# Reading a minibinder's interface, mutation by mutation

The target is a C-GCAxxG-C-C family protein from Fusobacterium sp., possibly one domain of it: MNVKQEVQEVSVKKVIKDAEDLFGGFYCSEAVVSSIRSNFELDIPEEVIKMASGFPVGIGGAKCLCGAVSGGVLALGIFFGRSTPNDPKVKKLMELTKELHDWFKVANGKNSLCCRVLTREFDMIKAEHKEQCTLFTGLVAGKVAEIIIRELNLKNLDN

The starting binder has 91 residues: NDRDRRERTERIREFALRLADFMFRLLERYLEEEAKSDDPKERKRAEELLEDLRDLHYEARDSLYSSESEEEISKVVRSMYRNFLDILRGI

This is the structural model for those sequences.
Amino acid sequence: MNVKQEVQEVSVKKVIKDAEDLFGGFYCSEAVVSSIRSNFELDIPEEVIKMASGFPVGIGGAKCLCGAVSGGVLALGIFFGRSTPNDPKVKKLMELTKELHDWFKVANGKNSLCCRVLTREFDMIKAEHKEQCTLFTGLVAGKVAEIIIRELNLKNLDN
Amino acid sequence: NDRDRRERTERIREFALRLADFMFRLLERYLEEEAKSDDPKERKRAEELLEDLRDLHYEARDSLYSSESEEEISKVVRSMYRNFLDILRGI
């Protein structure tokens, strides 16, 4: 069953900004999912955001998998996931989540998704983790939006 | 195709530019506090490192804009982490 989606044009810059603004009241994973839900005008229940609530701070504070990335994986799943056993459409989702994964590792220069690795240098000056998470939250939300726009043949209003 | 490759490179460049600005401004704020120290040696040291930092920030942005591939951008980002640590070791 596919998510009902009628929007034809989306601003990636707005997705990024909205995700950054939502971070603070939401954790990174929740902010990514919420920004995608609102900007694509998805008719899905708020309970989907609850599903993201366990991933923050590297999965519940363990500083492992970046919560922004896990939120991005959830957001892609809304559009491209399966709910029927053995449905082959999940193959596309796996390709898209690998694209997000590989992009994030290259782009951050550390070849890692782990919060502990990503923040190591910044923690040496006791930087606030909030700023780091804000940056990653916006950037991941933007990449997820670009993937969705491409796959559904939508238009990026920023072009 | 070439359009997709160009778009991926631009998104990685955008990521790296925002990461660079975040990294250098974070360290700049730290050093600006050190430059307010009552100790003249600490003030002078912080001021020298701030000059170096601002040059490195400019150089990083210039390198990112002139980069033409994901690999080149990734190398600049790695050097930014190295430069960050070098500044901290100079304190």
């Amino acid at each position: 069953m596919n998510v009902k989606q009628e929007v034809q044009e989306v601003s990636v810059k707005k997705v990024i900004k909205d995700a950054e603004d939502l971070f603070g009241g939401f954790y990174c994973s929740e902010a990514v999912v919420s920004s995608i839900r609102s900007n694509f005008e998805l008719d899905i229940p708020e309970e989907v955001i609850k599903m993201a609530s366990g991933f923050p701070v590297g999965i519940g504070g363990a500083k492992c998998l970046c919560g922004a990335v896990s939120g991005g994986v959830l957001a892609l799943g809304i559009f491209f996931g399966r709910s029927t056993p053995n449905d082959p459409k999940v193959k596309k989702l796996m390709e898209l989540t690998k694209e997000l994964h590989d992009w994030f590792k290259v782009a951050n220069g550390k070849n890692s998704l782990c919060c502990r690795v990503l923040t190591r240098e910044f923690d040496m000056i006791k930087a606030e983790h909030k700023e780091q998470c804000t940056l990653f939250t916006g950037l991941v939300a933007g990449k997820v939006a670009e993937i969705i726009i491409r796959e559904l043949n939508l238009k990026n209003l920023d072009n | 195709n070439d359009r997709d490759r160009r778009e991926r490179t631009e998104r990685i460049r955008e990521f790296a530019l925002r990461l660079a600005d975040f990294m250098f401004r974070l360290l700049e704020r730290y050093l600006e506090e050190e430059a307010k120290s009552d100790d003249p040696k600490e003030r002078k040291r912080a001021e020298e490192l701030l000059e170096d930092l601002r040059d490195l920030h400019y150089e990083a942005r210039d390198s990112l804009y002139s980069s033409e591939s994901e690999e080149e951008i990734s190398k600049v980002v790695r050097s930014m982490y190295r430069n960050f640590l070098d500044i901290l070791r100079g304190i």

Binder helices 1 and 3 meet a largely helical target surface. It includes hydrophobic Phe122, Ile125, Leu135, Phe136 and Leu139, a loop at Asn108 to Lys110, and several glutamates. Every structure and every effect on binding here is computed, not measured.

Each variant is compared with the template, the best design so far. Mutated positions are the binder's, and the residues they touch are the target's.

## 1. Leu27Val

Leu27, on helix 1, rests against Ile125. Say we engineer in valine: gain, loss, or no real change?

Prediction: A large loss. No reliable complex emerges. Valine is shorter and less suited to helices, so it may lose reach or unsettle the binder.

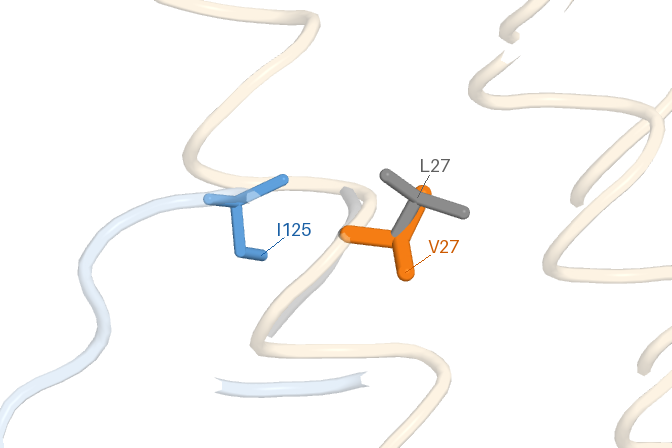
Leu27Val on the template's pose near Ile125, with the old side chain gray, the new one orange and target residues blue. The close-ups each come from a single predicted structure, whose polar contacts are dashed; the discussion ignores those that don't recur across predictions.

## 2. Leu27Phe/Tyr30Leu

Leu27 and Tyr30 both touch Ile125. How does this pair of mutations change binding?

Prediction: It erodes binding severely. The binder's placement becomes uncertain. Leucine may fit position 27 better than smaller or larger residues, though Tyr30Leu could be responsible.

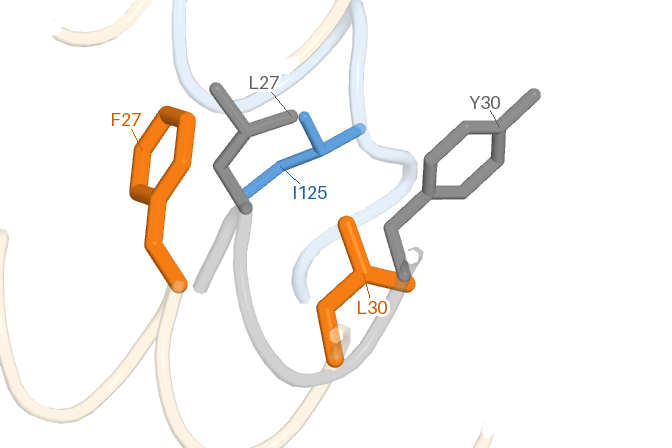
Leu27Phe/Tyr30Leu beside target Ile125.

## 3. Phe15Ile

Phe15, on helix 1, lies against Trp103, Phe104, Ala107, Asn108, Phe136 and Leu139. What is your best estimate: does isoleucine strengthen, weaken or preserve binding?

Prediction: Weakens it greatly, by this estimate. No convincing arrangement remains. Isoleucine is hydrophobic too, but probably cannot cover this patch as a broad ring does.

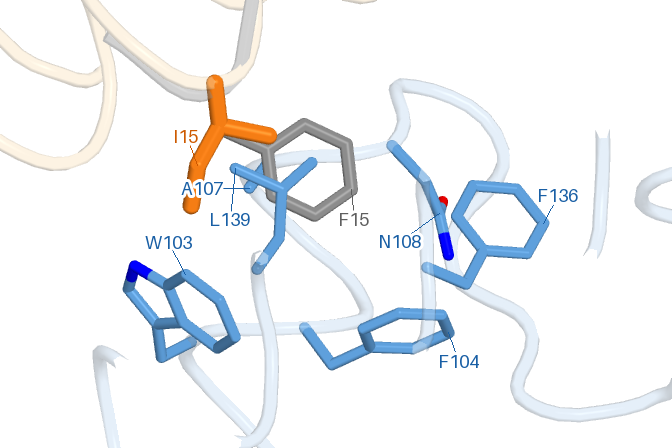
Phe15Ile on the template's pose, among target Trp103, Phe104, Phe136 and Leu139.

## 4. Phe15Lys/Tyr30Arg

Phe15 occupies that mostly hydrophobic patch, and Tyr30 touches Ile125. Do positive charges here tighten or loosen the modelled complex?

Prediction: They loosen it drastically. Docking is again uncertain. Lysine lacks the ring and would be costly to bury, although the arginine may contribute. The starting design remains the template.

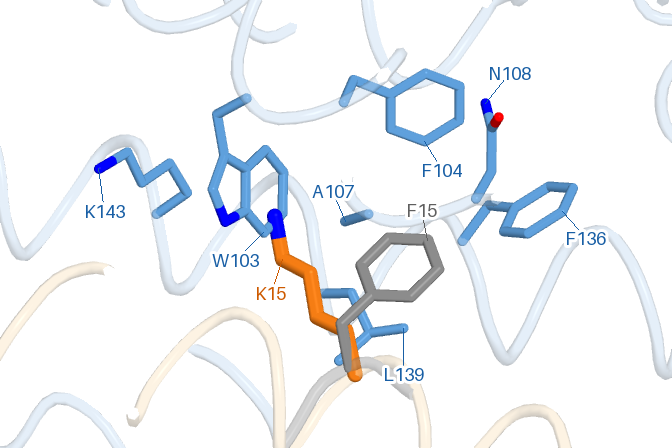
Phe15Lys on the template's pose, near target Trp103, Phe136, Leu139 and Lys143.

## 5. Val77Ile

Val77, on helix 3, sits against Gly109. Say we substitute isoleucine: gain, loss, or no real change?

Prediction: A large gain. Ile77 still meets Gly109, while binder Ser74 now hydrogen-bonds to the Val106 backbone. Binder Phe15 trades Trp103 and Phe104 for Leu135, and binder Ile12 leaves Val106. The extra methylene may reseat the helices slightly. This variant becomes the template.

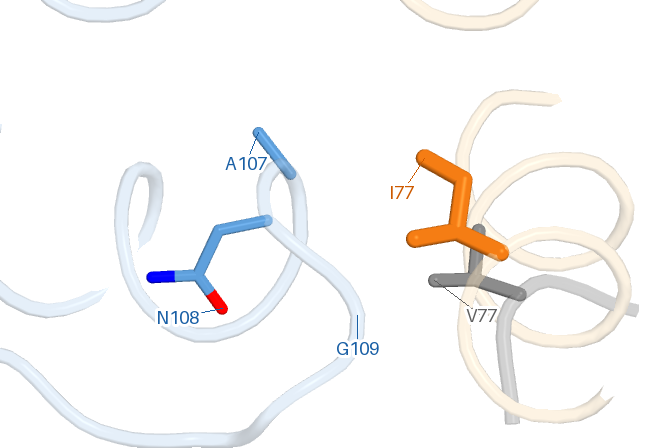
Val77Ile beside target Ala107, Asn108 and Gly109.

## 6. Tyr81His

Tyr81, on helix 3, now touches Lys110 and Glu121 and hydrogen-bonds to Gln132. Briefly, what does histidine do to binding?

Prediction: It boosts binding. His81 hydrogen-bonds to Glu121 and the Asn108 backbone, and lies against Gly109 and Lys110. A compact ring with polar nitrogens seems to suit these polar surroundings. His81 joins Ile77 in the template.

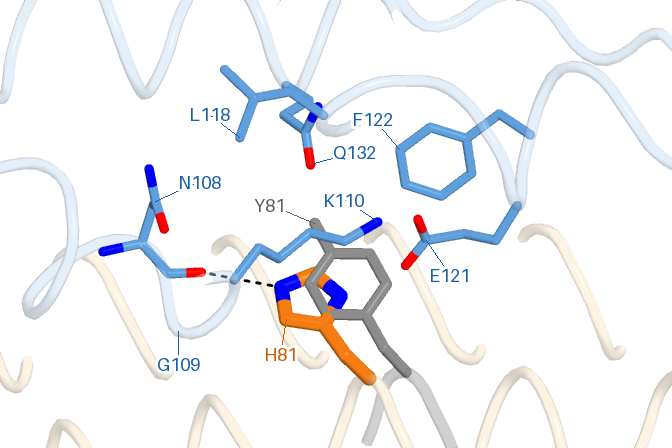
Tyr81His among target Asn108, Lys110, Glu121 and Gln132.

## 7. Ile77Leu/His81Asp

Ile77 touches Gly109, and His81 links Asn108 with Glu121. Would you expect these mutations to strengthen, weaken or preserve binding?

Prediction: They weaken it sharply. The binder shifts, and Leu77 only grazes the loop. Asp81 forms a salt bridge with Lys110, but loses histidine's hydrogen bonds and sits near negative Glu121. Repulsion is plausible, though either mutation could be responsible.

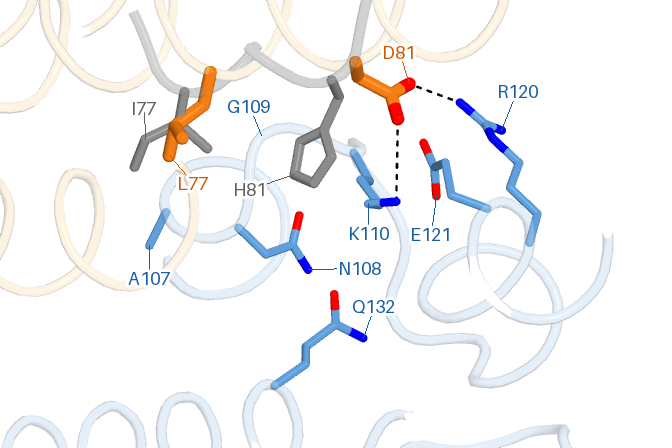
Ile77Leu/His81Asp near target Gly109, Lys110 and Glu121.

## 8. Ser74Leu

Ser74, on helix 3, touches Val106. Does leucine tighten or loosen the modelled complex?

Prediction: Neither, to any real degree. Leu74 reaches Ala107 as well, but binder Ile77 leaves Gly109, perhaps offsetting the added packing. The template keeps serine.

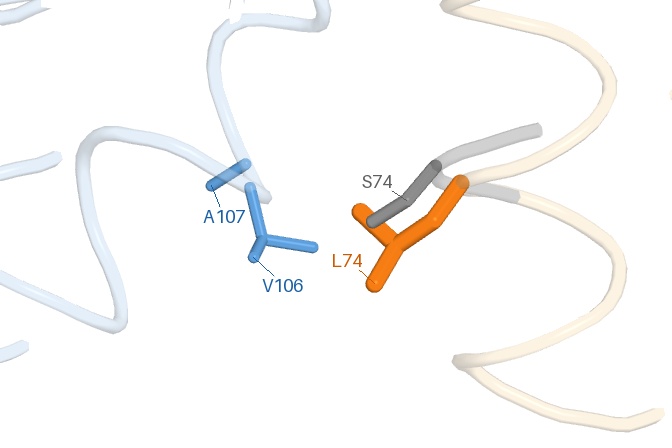
Ser74Leu beside target Val106 and Ala107.

## 9. Ile77Leu/Leu88Arg

On helix 3, Ile77 meets Gly109 and Leu88 meets Met124. Say we mutate both: gain, loss, or no real change?

Prediction: A large loss. The complex has no dependable geometry. Arginine may suit methionine poorly. Ile77Leu also appeared in variant 7, which makes it suspect, but it is never tested alone.

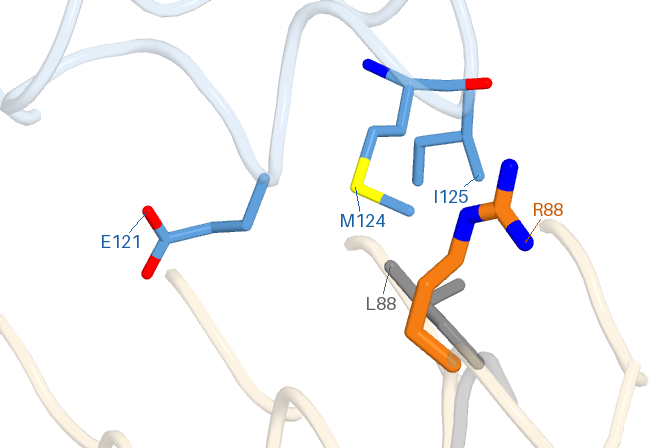
Leu88Arg on the template's pose, near target Glu121, Met124 and Ile125.

## 10. Ile12Tyr/Leu26Val

On helix 1, Ile12 touches Ala107, while Leu26 touches Phe122 and Ala127. How does this pair change binding?

Prediction: It boosts binding. Tyr12 adds a hydrogen bond to the Ala107 backbone, and Val26 keeps only Phe122. Binder Arg11 gains Lys13 and binder Phe22 gains His129, while Ser74 and Ile77 lose their target contacts. The new bond may help, but neither mutation can be credited alone. Both enter the template.

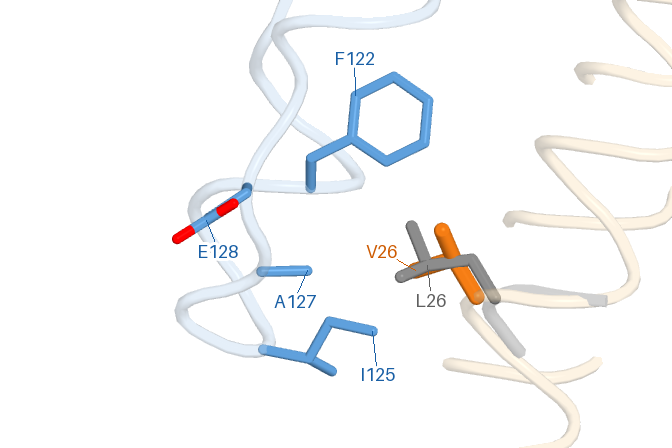
Leu26Val near target Phe122, Ile125, Ala127 and Glu128.

## 11. Phe22Leu

Phe22, on helix 1, contacts Phe122, His129, Glu131 and Gln132. Your best estimate: does leucine strengthen, weaken or preserve binding?

Prediction: Roughly preserves it. Leu22 retains those partners except His129, suggesting that hydrophobic bulk suffices without a ring. The template keeps phenylalanine.

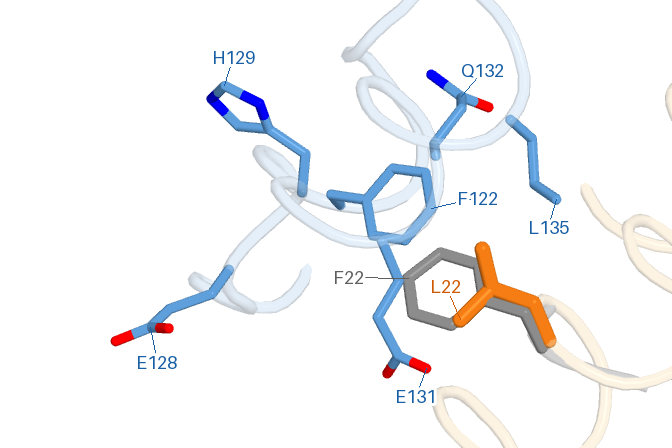
Phe22Leu among target Phe122, His129, Glu131 and Gln132.

## 12. Phe22Ile/Phe84Asp

Phe22 and helix 3's Phe84 both rest on Phe122, and Phe84 also touches Glu121. Do these mutations tighten or loosen the modelled complex?

Prediction: They loosen it considerably. Ile22 meets Phe122, Glu128, Glu131 and Leu135, but Asp84 holds no lasting contact. Replacing a ring with an acid near Glu121 is the likelier cause, though isoleucine's branching may also matter.

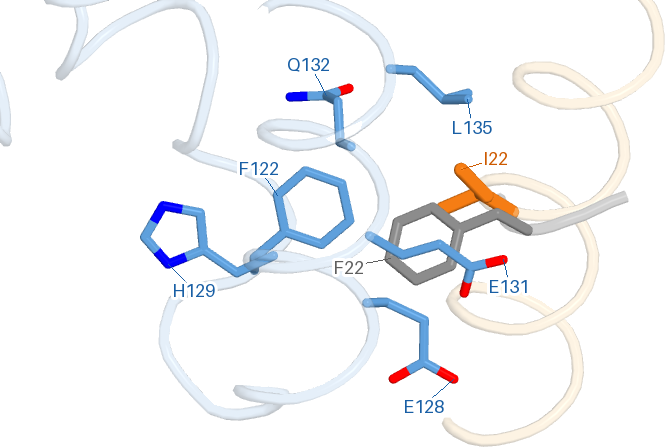
Phe22Ile near target Phe122, Glu128, Glu131 and Leu135.

## 13. Arg3Gln

Arg3, early in helix 1, touches the target's last residue, Asn159. Say we introduce glutamine: gain, loss, or no real change?

Prediction: A large loss. Gln3 scarcely reaches Asn159, the binder moves, and its Glu7 loses Asp158 and a hydrogen bond to Asn156. Arginine's length or charge may steady this acidic tail, but the contacts hardly explain so large an effect.

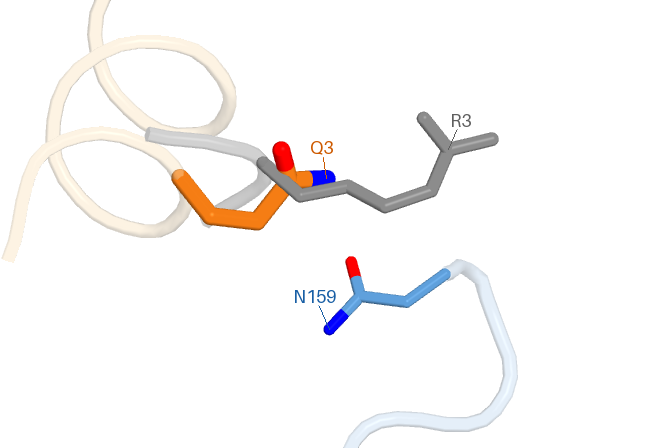
Arg3Gln beside target Asn159.

## 14. Arg78Gln

Arg78, on helix 3, lies against Gly109. How does glutamine here change binding?

Prediction: It leaves binding about as is. Gln78 keeps Gly109, and binder Ser74 regains its hydrogen bond to the Val106 backbone. The charge seems dispensable, but the template keeps arginine.

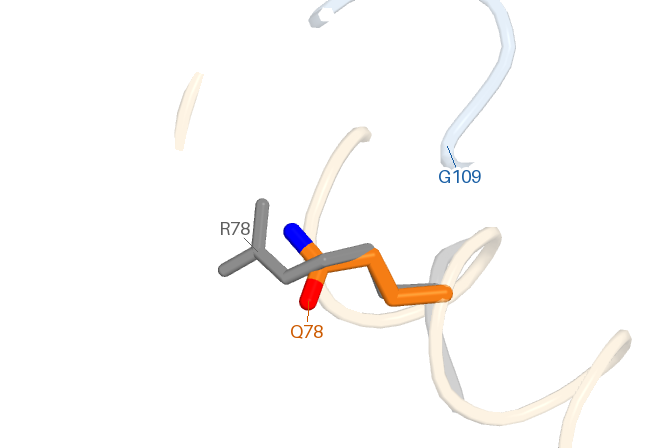
Arg78Gln beside target Gly109.

## 15. Asn1Gly

Asn1, at the binder's tip, has no persistent target contact. Would glycine strengthen, weaken or preserve binding?

Prediction: Preserves it, by this estimate. Gly1 also stays clear of the target, which probably explains the indifference. The template is unchanged.

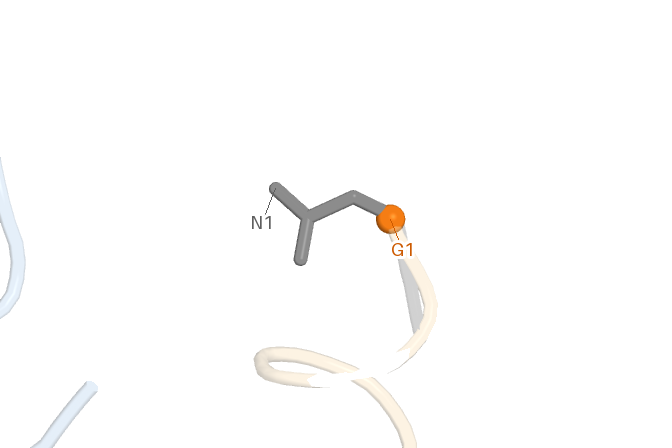
Asn1Gly, with no target residue close enough to draw.

## What this target wants

The best design is variant 10, carrying Ile12Tyr/Leu26Val/Val77Ile/Tyr81His: NDRDRRERTERYREFALRLADFMFRVLERYLEEEAKSDDPKERKRAEELLEDLRDLHYEARDSLYSSESEEEISKVIRSMHRNFLDILRGI

Its interface is confidently modelled, and its predicted binding is far better than the starting design's.

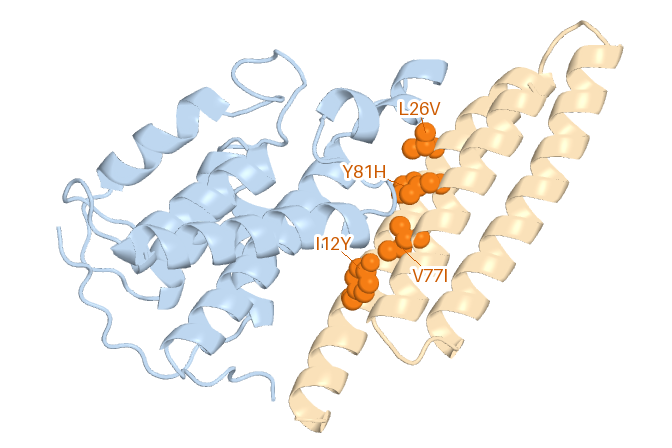
The final complex, with the target pale blue, the binder pale orange and the mutated side chains as orange spheres.

The predictions favor a hydrophobic center: an aromatic ring at binder position 15 against Leu135, Phe136 and Leu139, and phenylalanine or leucine at 22 against Phe122. They favor keeping Leu27 and, less certainly, Tyr30, Phe84 and Leu88. Ile77 is preferred over valine, although neither it nor Leu27 contacts the target in the final model.

Around that center, they favor histidine at 81 to bond with Glu121 and the Asn108 backbone, Tyr12 together with Val26, and arginine at 3 beside the target's tail. Binder Arg11 and Arg18 form salt bridges with Glu146 and Glu20, but go untested. Positions 1, 74 and 78 tolerate the substitutions tried.

The predictions argue against isoleucine at 15, valine at 27 and glutamine at 3. From paired mutations only, they also caution against acids near Glu121, charges on the hydrophobic patches and leucine at 77.